# Mutating a minibinder against a DUF2383 protein

The target is a DUF2383 domain-containing protein from Clostridia.

Target sequence: MEEKNLKILKEIHKGTVMGMNSISFVAEKLDDNELKDNLSFQYTQYGQVMDRVNKLYENYGEIPEEKNIMNKVMGWTGVQMNTINDKSPSKIAEIMIEGTTMGIIEGRKLINHEADQASKDVRDLLNNFVTFQENNVEQLKKFL

Starting binder: MRNYTKEEKKQIKELRHYARQFLRMVKRYGYEEEEEEVRPRFSLFRYRFSKHGLSFDEFKEKQ

Predicted complex (target, then binder):
């Protein structure tokens, strides 16, 4: 049980850092204030998840070093984002939908195959993490 | 904006909370502002603060 809780928390943590970093990177390139405001809202949602992840780590084990997660995310994000030449809201929304969908798929795999072996508080956080990302994809479609 | 709505006050409080978290991480790991790992987040917080007529750089100096 503690091993499953920790595994799920680490995946949520990694996905949250990825989301926050990706948002920041594309927002810096973007001139459209409406999409930038949407992304700013999403950043806050990921921040709320981060607060919950950190609190739950106290119950279930070690807190992973944020710098190590950041370094992995920056390596991947930097490669992907440095190839962007089209800064239109449509292209940025497309990139964000693709990245967010990857997070949704990974979270759904955890829900389907691992979450029944986790505590209620970890399951609730995982469901919330997937659900708000699904809603964010629907909102981002408006910019395509 | 001299007067903030109740909702905007809540948004500003939340924004300051996450800005503070970010700045603690920057200090803890010794990042310089121009480093790629953190530069976009500085840019984003500057934008977000400016939406409320606030300065992120002034907030940063008080931390």
């Amino acid at each position: 049980m503690e091993e499953k809780n920790l595994k799920i928390l680490k995946e949520i943590h990694k996905g949250t850092v990825m989301g926050m970093n990706s948002i920041s990177f594309v927002a810096e390139k973007l001139d459209d204030n409406e999409l930038k405001d949407n992304l700013s809202f999403q950043y806050t949602q990921y921040g709320q998840v981060m607060d919950r992840v950190n609190k739950l780590y106290e119950n279930y084990g070690e807190i992973p070093e944020e710098k190590n997660i950041m370094n992995k995310v920056m390596g991947w994000t930097g490669v992907q984002m440095n190839t962007i030449n089209d800064k239109s809201p449509s292209k940025i929304a497309e990139i964000m939908i693709e990245g967010t969908t990857m997070g949704i798929i990974e979270g759904r795999k955890l829900i389907n195959h691992e979450a029944d072996q986790a505590s209620k508080d970890v399951r609730d956080l995982l469901n919330n993490f997937v659900t708000f990302q699904e809603n964010n994809v629907e909102q981002l479609k408006k910019f395509l | 904006m001299r007067n903030y709505t109740k909702e905007e006050k809540k948004q500003i409080k939340e924004l300051r909370h996450y800005a503070r978290q970010f700045l603690r991480m920057v200090k803890r790991y010794g990042y310089e502002e121009e480093e790629e790992e953190v530069r976009p987040r500085f840019s984003l917080f500057r934008y977000r603060f400016s939406k409320h007529g606030l300065s992120f750089d002034e907030f940063k100096e008080k931390q």

All structures and binding outcomes here are computed predictions, not measurements.

## Step 1: R48M

Q: R48, in the binder's second helix, rests against target S40 and hydrogen-bonds to target T44. Relative to the starting design, is R48M predicted to bind more tightly or more loosely?

A: More tightly, and this becomes the working design. M48 keeps the S40 contact without the hydrogen bond. Binder L44 gains contact with target S24, while binder Y18 loses contacts with target Q48 and D51. An uncharged, hydrophobic side chain may suit this patch better.

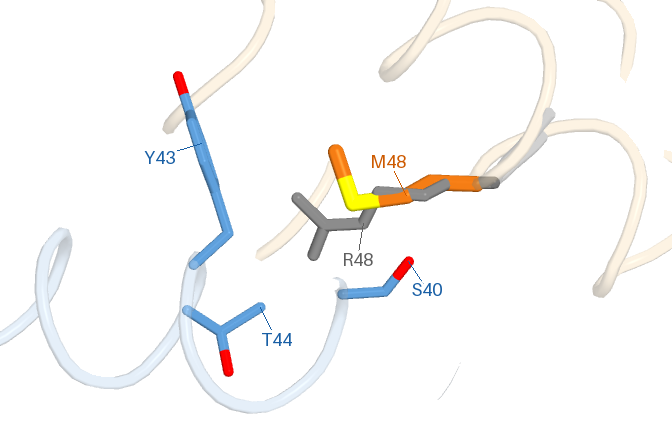
R48M beside target S40, Y43 and T44, with the old side chain gray, the new one orange and target residues blue. These views use one predicted model apiece and draw its polar contacts as dashes; a bond that most other predictions lack is treated as absent in the text.

## Step 2: Y47H

Q: Binder Y47, also in helix 2, lies against target K36 and hydrogen-bonds to target D37. I'm curious: is Y47H expected to hold the target more firmly than the working design does?

A: No, less firmly, so Y47 stays. Histidine makes both interactions too, so the contacts do not explain the loss. Its smaller, more polar ring may cover K36 less well.

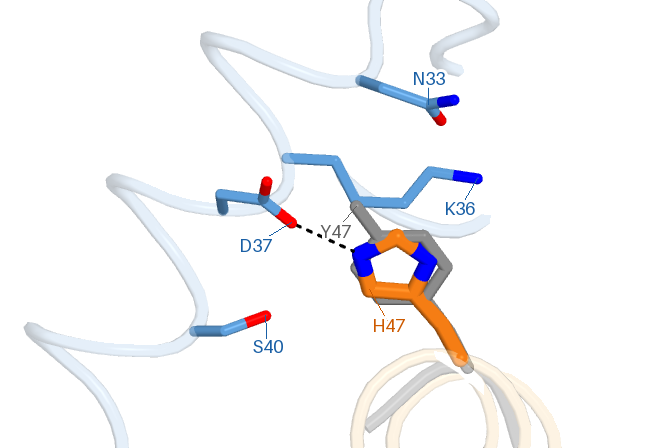
Y47H with target N33, K36, D37 and S40.

## Step 3: P40Y

Q: P40, early in binder helix 2, nestles against target S24, F25 and E28. Does P40Y weaken the predicted interaction?

A: Yes, it does, and P40 is retained. Tyrosine touches the same residues, and binder E37 gains contact with target M70. The cause is unclear, though a bulky aromatic ring may fit awkwardly where compact proline sits.

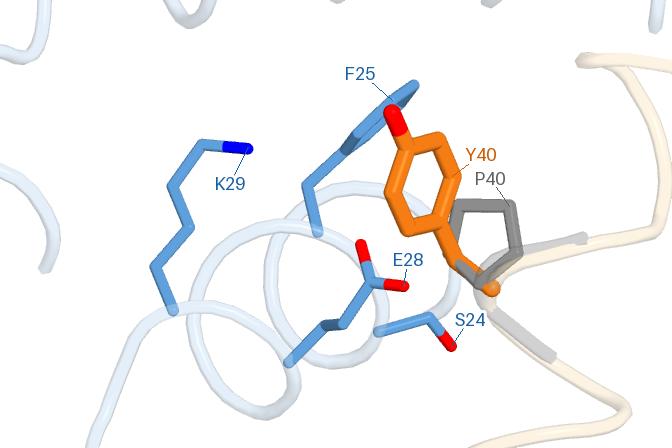
P40Y with target S24, F25, E28 and K29.

## Step 4: Y47Q

Q: Y47Q puts glutamine in place of the binder tyrosine that meets target K36 and D37. Is it a tighter or a looser binder than the working design in the prediction?

A: Much looser, and it is discarded. Q47 only grazes target A27, E28 and K36, and the D37 hydrogen bond disappears. A flexible polar side chain apparently cannot replace the ring's broad surface.

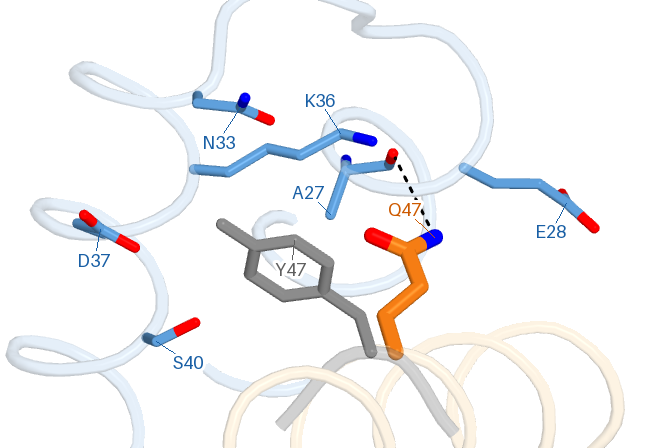
Y47Q with target A27, E28, K36 and D37.

## Step 5: L44E

Q: L44, in binder helix 2, sits against target S24 and Y43. Could you tell me whether L44E leaves the target more firmly bound in the model?

A: No, far less firmly, so L44 stays. The variant cannot be placed on the target with confidence, leaving its contacts unknown. Partly burying a charge where leucine meets an aromatic ring is probably costly.

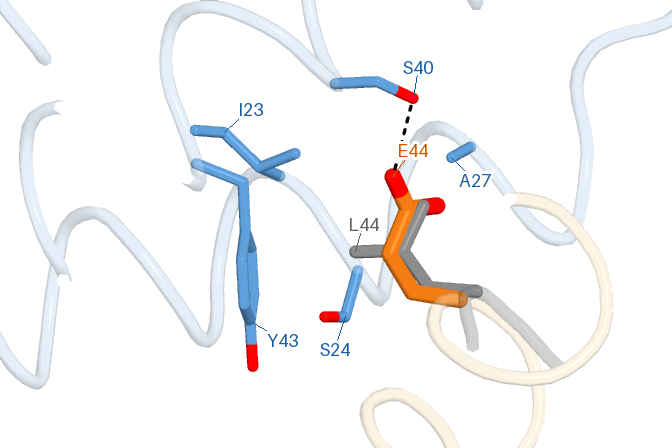
L44E with target I23, S24, A27, S40 and Y43.

## Step 6: E36D

Q: E36, in a binder loop, only brushes target F25, M74 and N82. Does E36D weaken the computed interaction?

A: No, it is essentially unaffected, and the working design keeps E36. The shorter aspartate retains just a faint contact with F25. The charge is preserved and neither residue engages the target much, which likely explains the indifference.

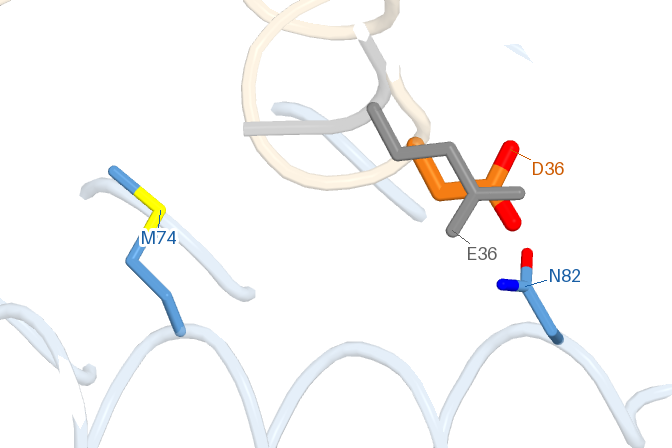
E36D with target M74 and N82.

## Step 7: Y47A

Q: Y47A trims the binder side chain that reaches target K36 and D37 to a methyl group. Is predicted binding tighter or looser than for the working design?

A: Far looser, so the mutation is dropped. A47 makes no consistent contact with the target. Since alanine suits helices well, the missing interface contact is a likelier cause than a disturbed helix.

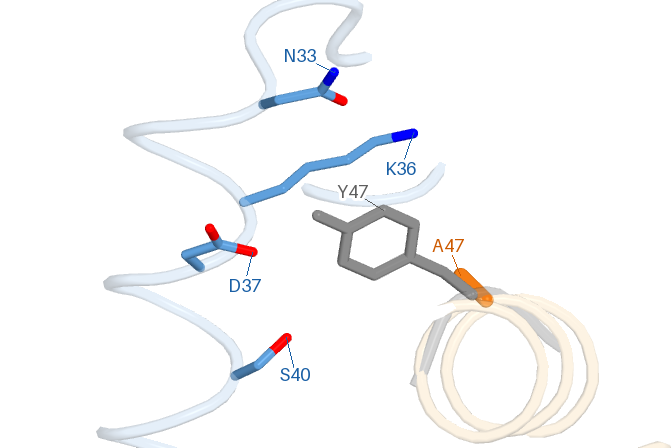
Y47A with target N33, K36, D37 and S40.

## Step 8: S43H

Q: S43, in binder helix 2, makes only glancing contact with target E28. I wonder, is S43H predicted to grip the target more firmly?

A: No, about as firmly, and S43 remains. Histidine does settle against E28, but the added contact seems to be worth little, perhaps because it displaces water from a charged group.

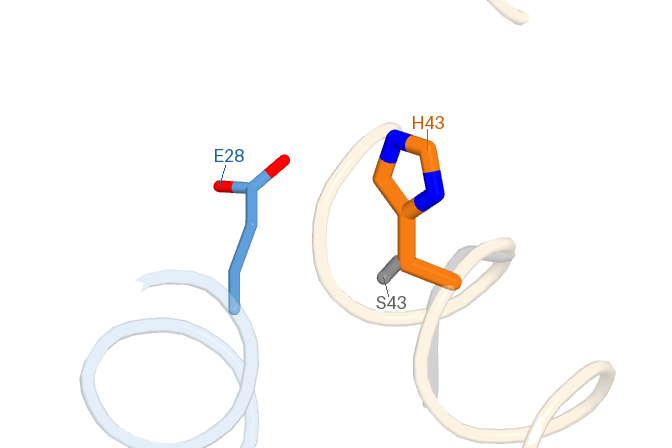
S43H with target E28.

## Step 9: P40F

Q: P40F replaces the binder proline touching target S24, F25 and E28 with phenylalanine. Does it weaken the modelled interaction?

A: Yes, so proline stays. F40 keeps those neighbours. Binder M25 gains contact with target I69, and binder R41 hydrogen-bonds to target S24 and Y43. However, binder Y29 leaves target K67, and binder R39 loses its salt bridge to E28. Together with P40Y, this suggests that aromatic bulk is the problem, with or without a hydroxyl.

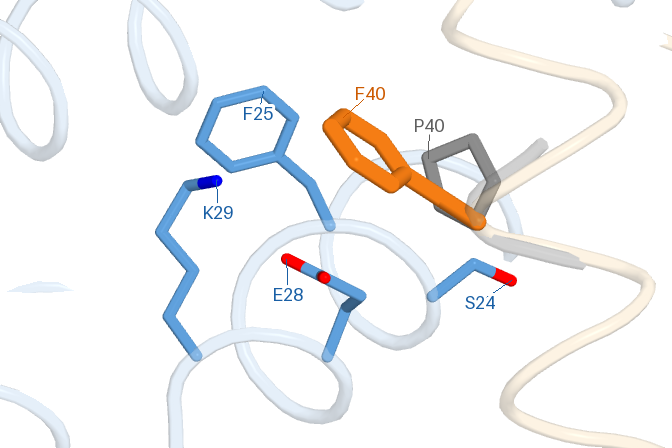
P40F with target S24, F25, E28 and K29.

## Step 10: P40I

Q: P40I swaps the same proline, beside target S24, F25 and E28, for isoleucine. Relative to the working design, is computed binding tighter or looser?

A: Neither; predicted affinity is about level, and P40 is kept. I40 touches the same residues. Binder E36 gains a hydrogen bond to target N82, and binder E37 and R41 meet target F25 and M20, respectively. The site seems to accept a modest aliphatic side chain without needing proline itself.

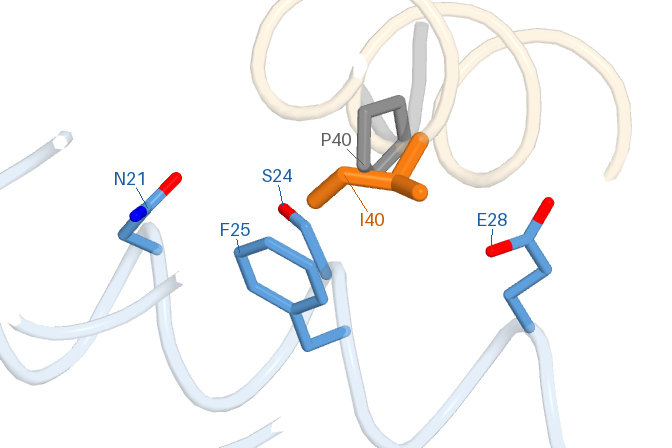
P40I with target N21, S24, F25 and E28.

## Step 11: Y29E

Q: Y29, in binder helix 1, leans on target K67. I'd appreciate your insight: is Y29E expected to leave the target more firmly bound?

A: Yes, more firmly, and it joins R48M in the working design. E29 lies against target E65 and E66 and hydrogen-bonds to the backbone of E66 and K67. Binder Y18 regains target Q48, while binder Q21 touches target M50 and hydrogen-bonds to the backbone of target G47. Carboxylates are good partners for backbone amides, and these gains plausibly outweigh repulsion from nearby E65.

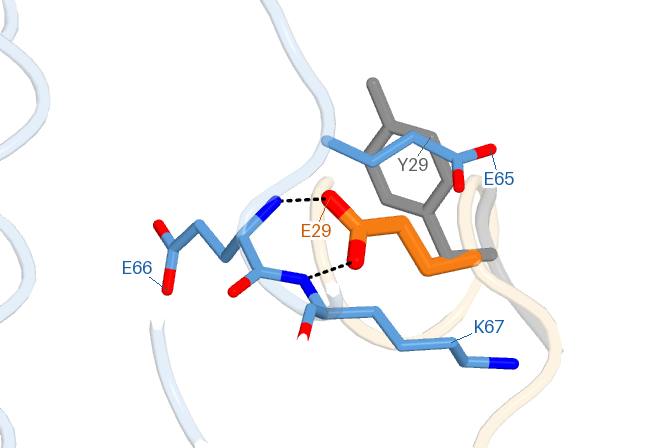
Y29E with target E65, E66 and K67, the old binder overlaid on the new pose.

## Step 12: Y47R

Q: Y47R brings a positive charge to the spot where the binder's tyrosine contacts target K36 and D37. Does it weaken the predicted interaction?

A: Yes, and it is set aside. R47 forms a salt bridge with D37, hydrogen-bonds to target N33 and still lies along K36. Repulsion from that lysine may offset the new bonds, and binder K51 also loses its packing against D37.

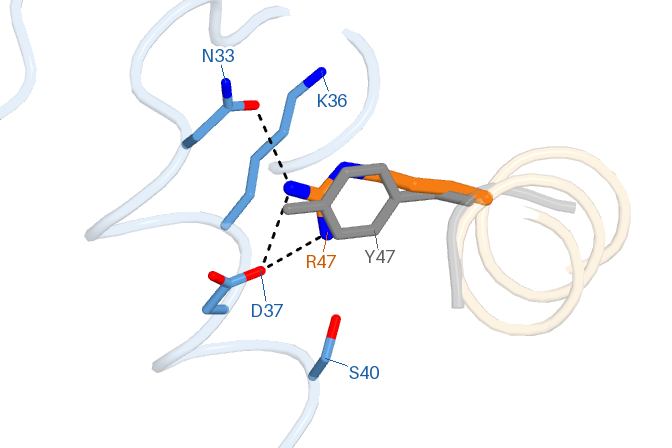
Y47R with target N33, K36, D37 and S40.

## Step 13: K51N

Q: K51, in binder helix 2, touches target D37 and forms a salt bridge with it. Is K51N modelled as a tighter or a looser binder than the working design?

A: Neither; expected affinity is much the same, so K51 stays. N51 hydrogen-bonds to D37 instead, suggesting that a neutral polar partner is enough here.

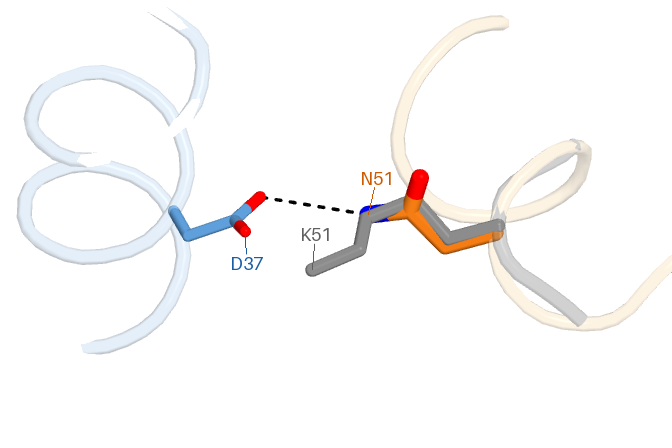
K51N with target D37.

## Step 14: E29R

Q: Binder E29 touches target E65 and E66 and hydrogen-bonds to the backbone of target E66 and K67. I'm curious whether reversing its charge with E29R gives a firmer predicted hold.

A: No, a less firm one, and E29 is retained. R29 simply rests against K67. The backbone bonds vanish, as do the contacts that binder Y18 and Q21 gain in step 11. Accepting those hydrogen bonds appears more useful than complementing the nearby acidic side chains.

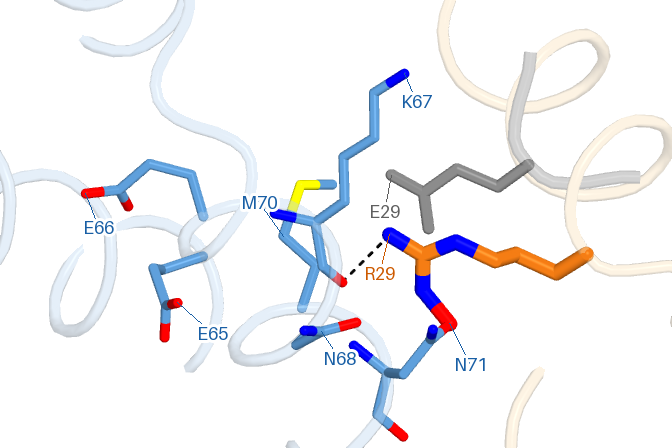
E29R with target E65, E66, K67 and their neighbours.

## Step 15: Y47F

Q: Binder Y47 lies against target K36 and hydrogen-bonds to target D37. Does Y47F, which removes only the hydroxyl, weaken the computed interaction?

A: No, it is essentially unchanged, and the working design keeps Y47. F47 holds the K36 contact without the D37 bond. Binder R41 gains a hydrogen bond to target N21, and binder M25 loses touch with target M70. The ring, then, seems to supply most of tyrosine's value.

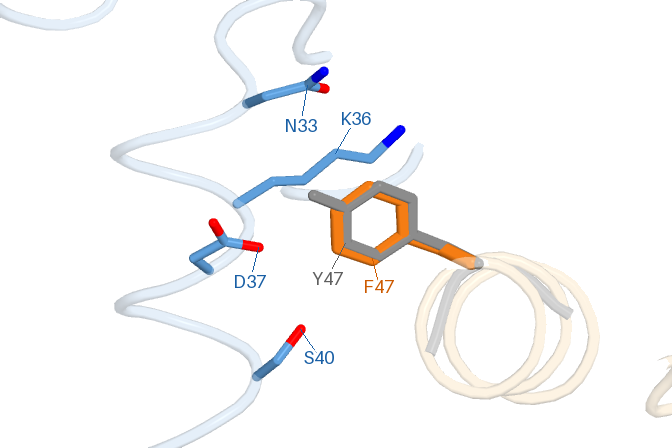
Y47F with target N33, K36, D37 and S40.

## Step 16: L44N

Q: L44N exchanges the binder leucine against target S24 and Y43 for a polar residue of similar size. Is predicted binding tighter or looser?

A: Much looser, so leucine remains. N44 keeps S24 but loses Y43. Among other shifts, binder P40 leaves target E28 and binder Q21 loses its bond to target G47. With L44E, this points to a need for hydrophobic contact with Y43, since even an uncharged polar replacement fares badly.

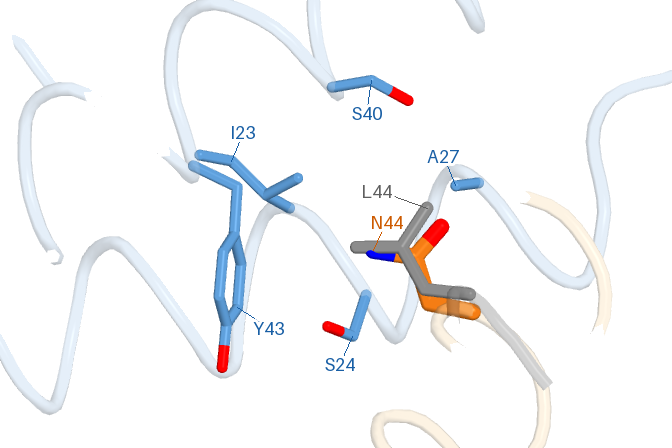
L44N with target I23, S24, A27, S40 and Y43.

## Step 17: Y31V

Q: Y31, in a binder loop, contacts target K67 and M70. Can you say whether Y31V is expected to hold the target more firmly than the working design does?

A: No, about as firmly, and Y31 stays. V31 touches only K67. Binder M25 also loses M70, while binder S43 settles against target E28. These particular M70 contacts appear dispensable.

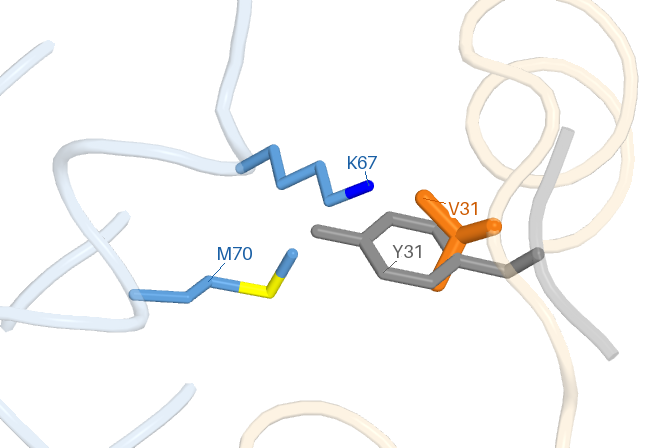
Y31V with target K67 and M70.

## Step 18: Y47L

Q: Y47L replaces the binder tyrosine at target K36 and D37 with a branched aliphatic side chain. Does it weaken the modelled interaction?

A: Yes, so it is not adopted. L47 touches K36 but cannot hydrogen-bond to D37. Binder K51 loses its packing against D37, and binder S43 gains a hydrogen bond to target E28. Since phenylalanine manages without the D37 bond, leucine's likely shortcoming is the lack of a broad, flat ring.

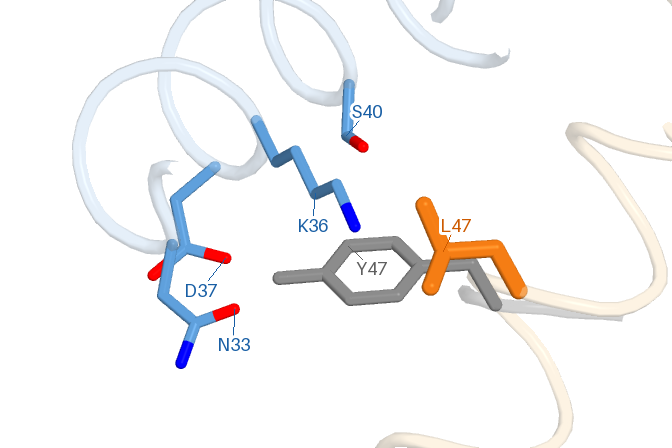
Y47L with target N33, K36, D37 and S40.

## The final design

The best design carries R48M/Y29E and is predicted to bind far better than the starting design, with a confidently modelled interface.

Final binder: MRNYTKEEKKQIKELRHYARQFLRMVKREGYEEEEEEVRPRFSLFRYMFSKHGLSFDEFKEKQ

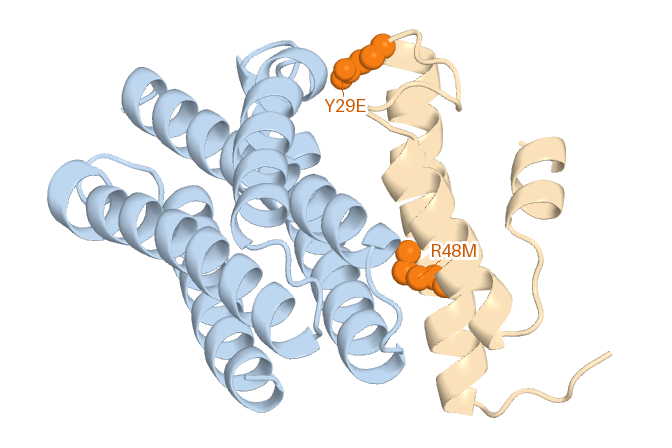
The whole final complex, with the target pale blue, the binder pale orange and the R48M/Y29E side chains as orange spheres.

## What this target wants from a binder

The predictions favor hydrophobic contacts along binder helix 2: leucine at 44 against target S24 and Y43, tyrosine or phenylalanine at 47 against target K36, and methionine over arginine at 48 beside target S40. At binder position 40, proline or isoleucine suits target S24, F25 and E28. In helix 1, they favor glutamate at 29, hydrogen-bonded to the backbone of target E66 and K67.

Binder positions 31, 36, 43 and 51 each tolerate the one substitution tried. Binder H17, Y18, Q21, M25, E37, R39, R41 and F45 also contact the target, but their importance is untested.

The largest predicted losses come from glutamate or asparagine at binder position 44, and alanine or glutamine at 47. The predictions also disfavor histidine, leucine or arginine at 47, aromatic bulk at 40, and arginine at 29, even though acidic target residues lie close by.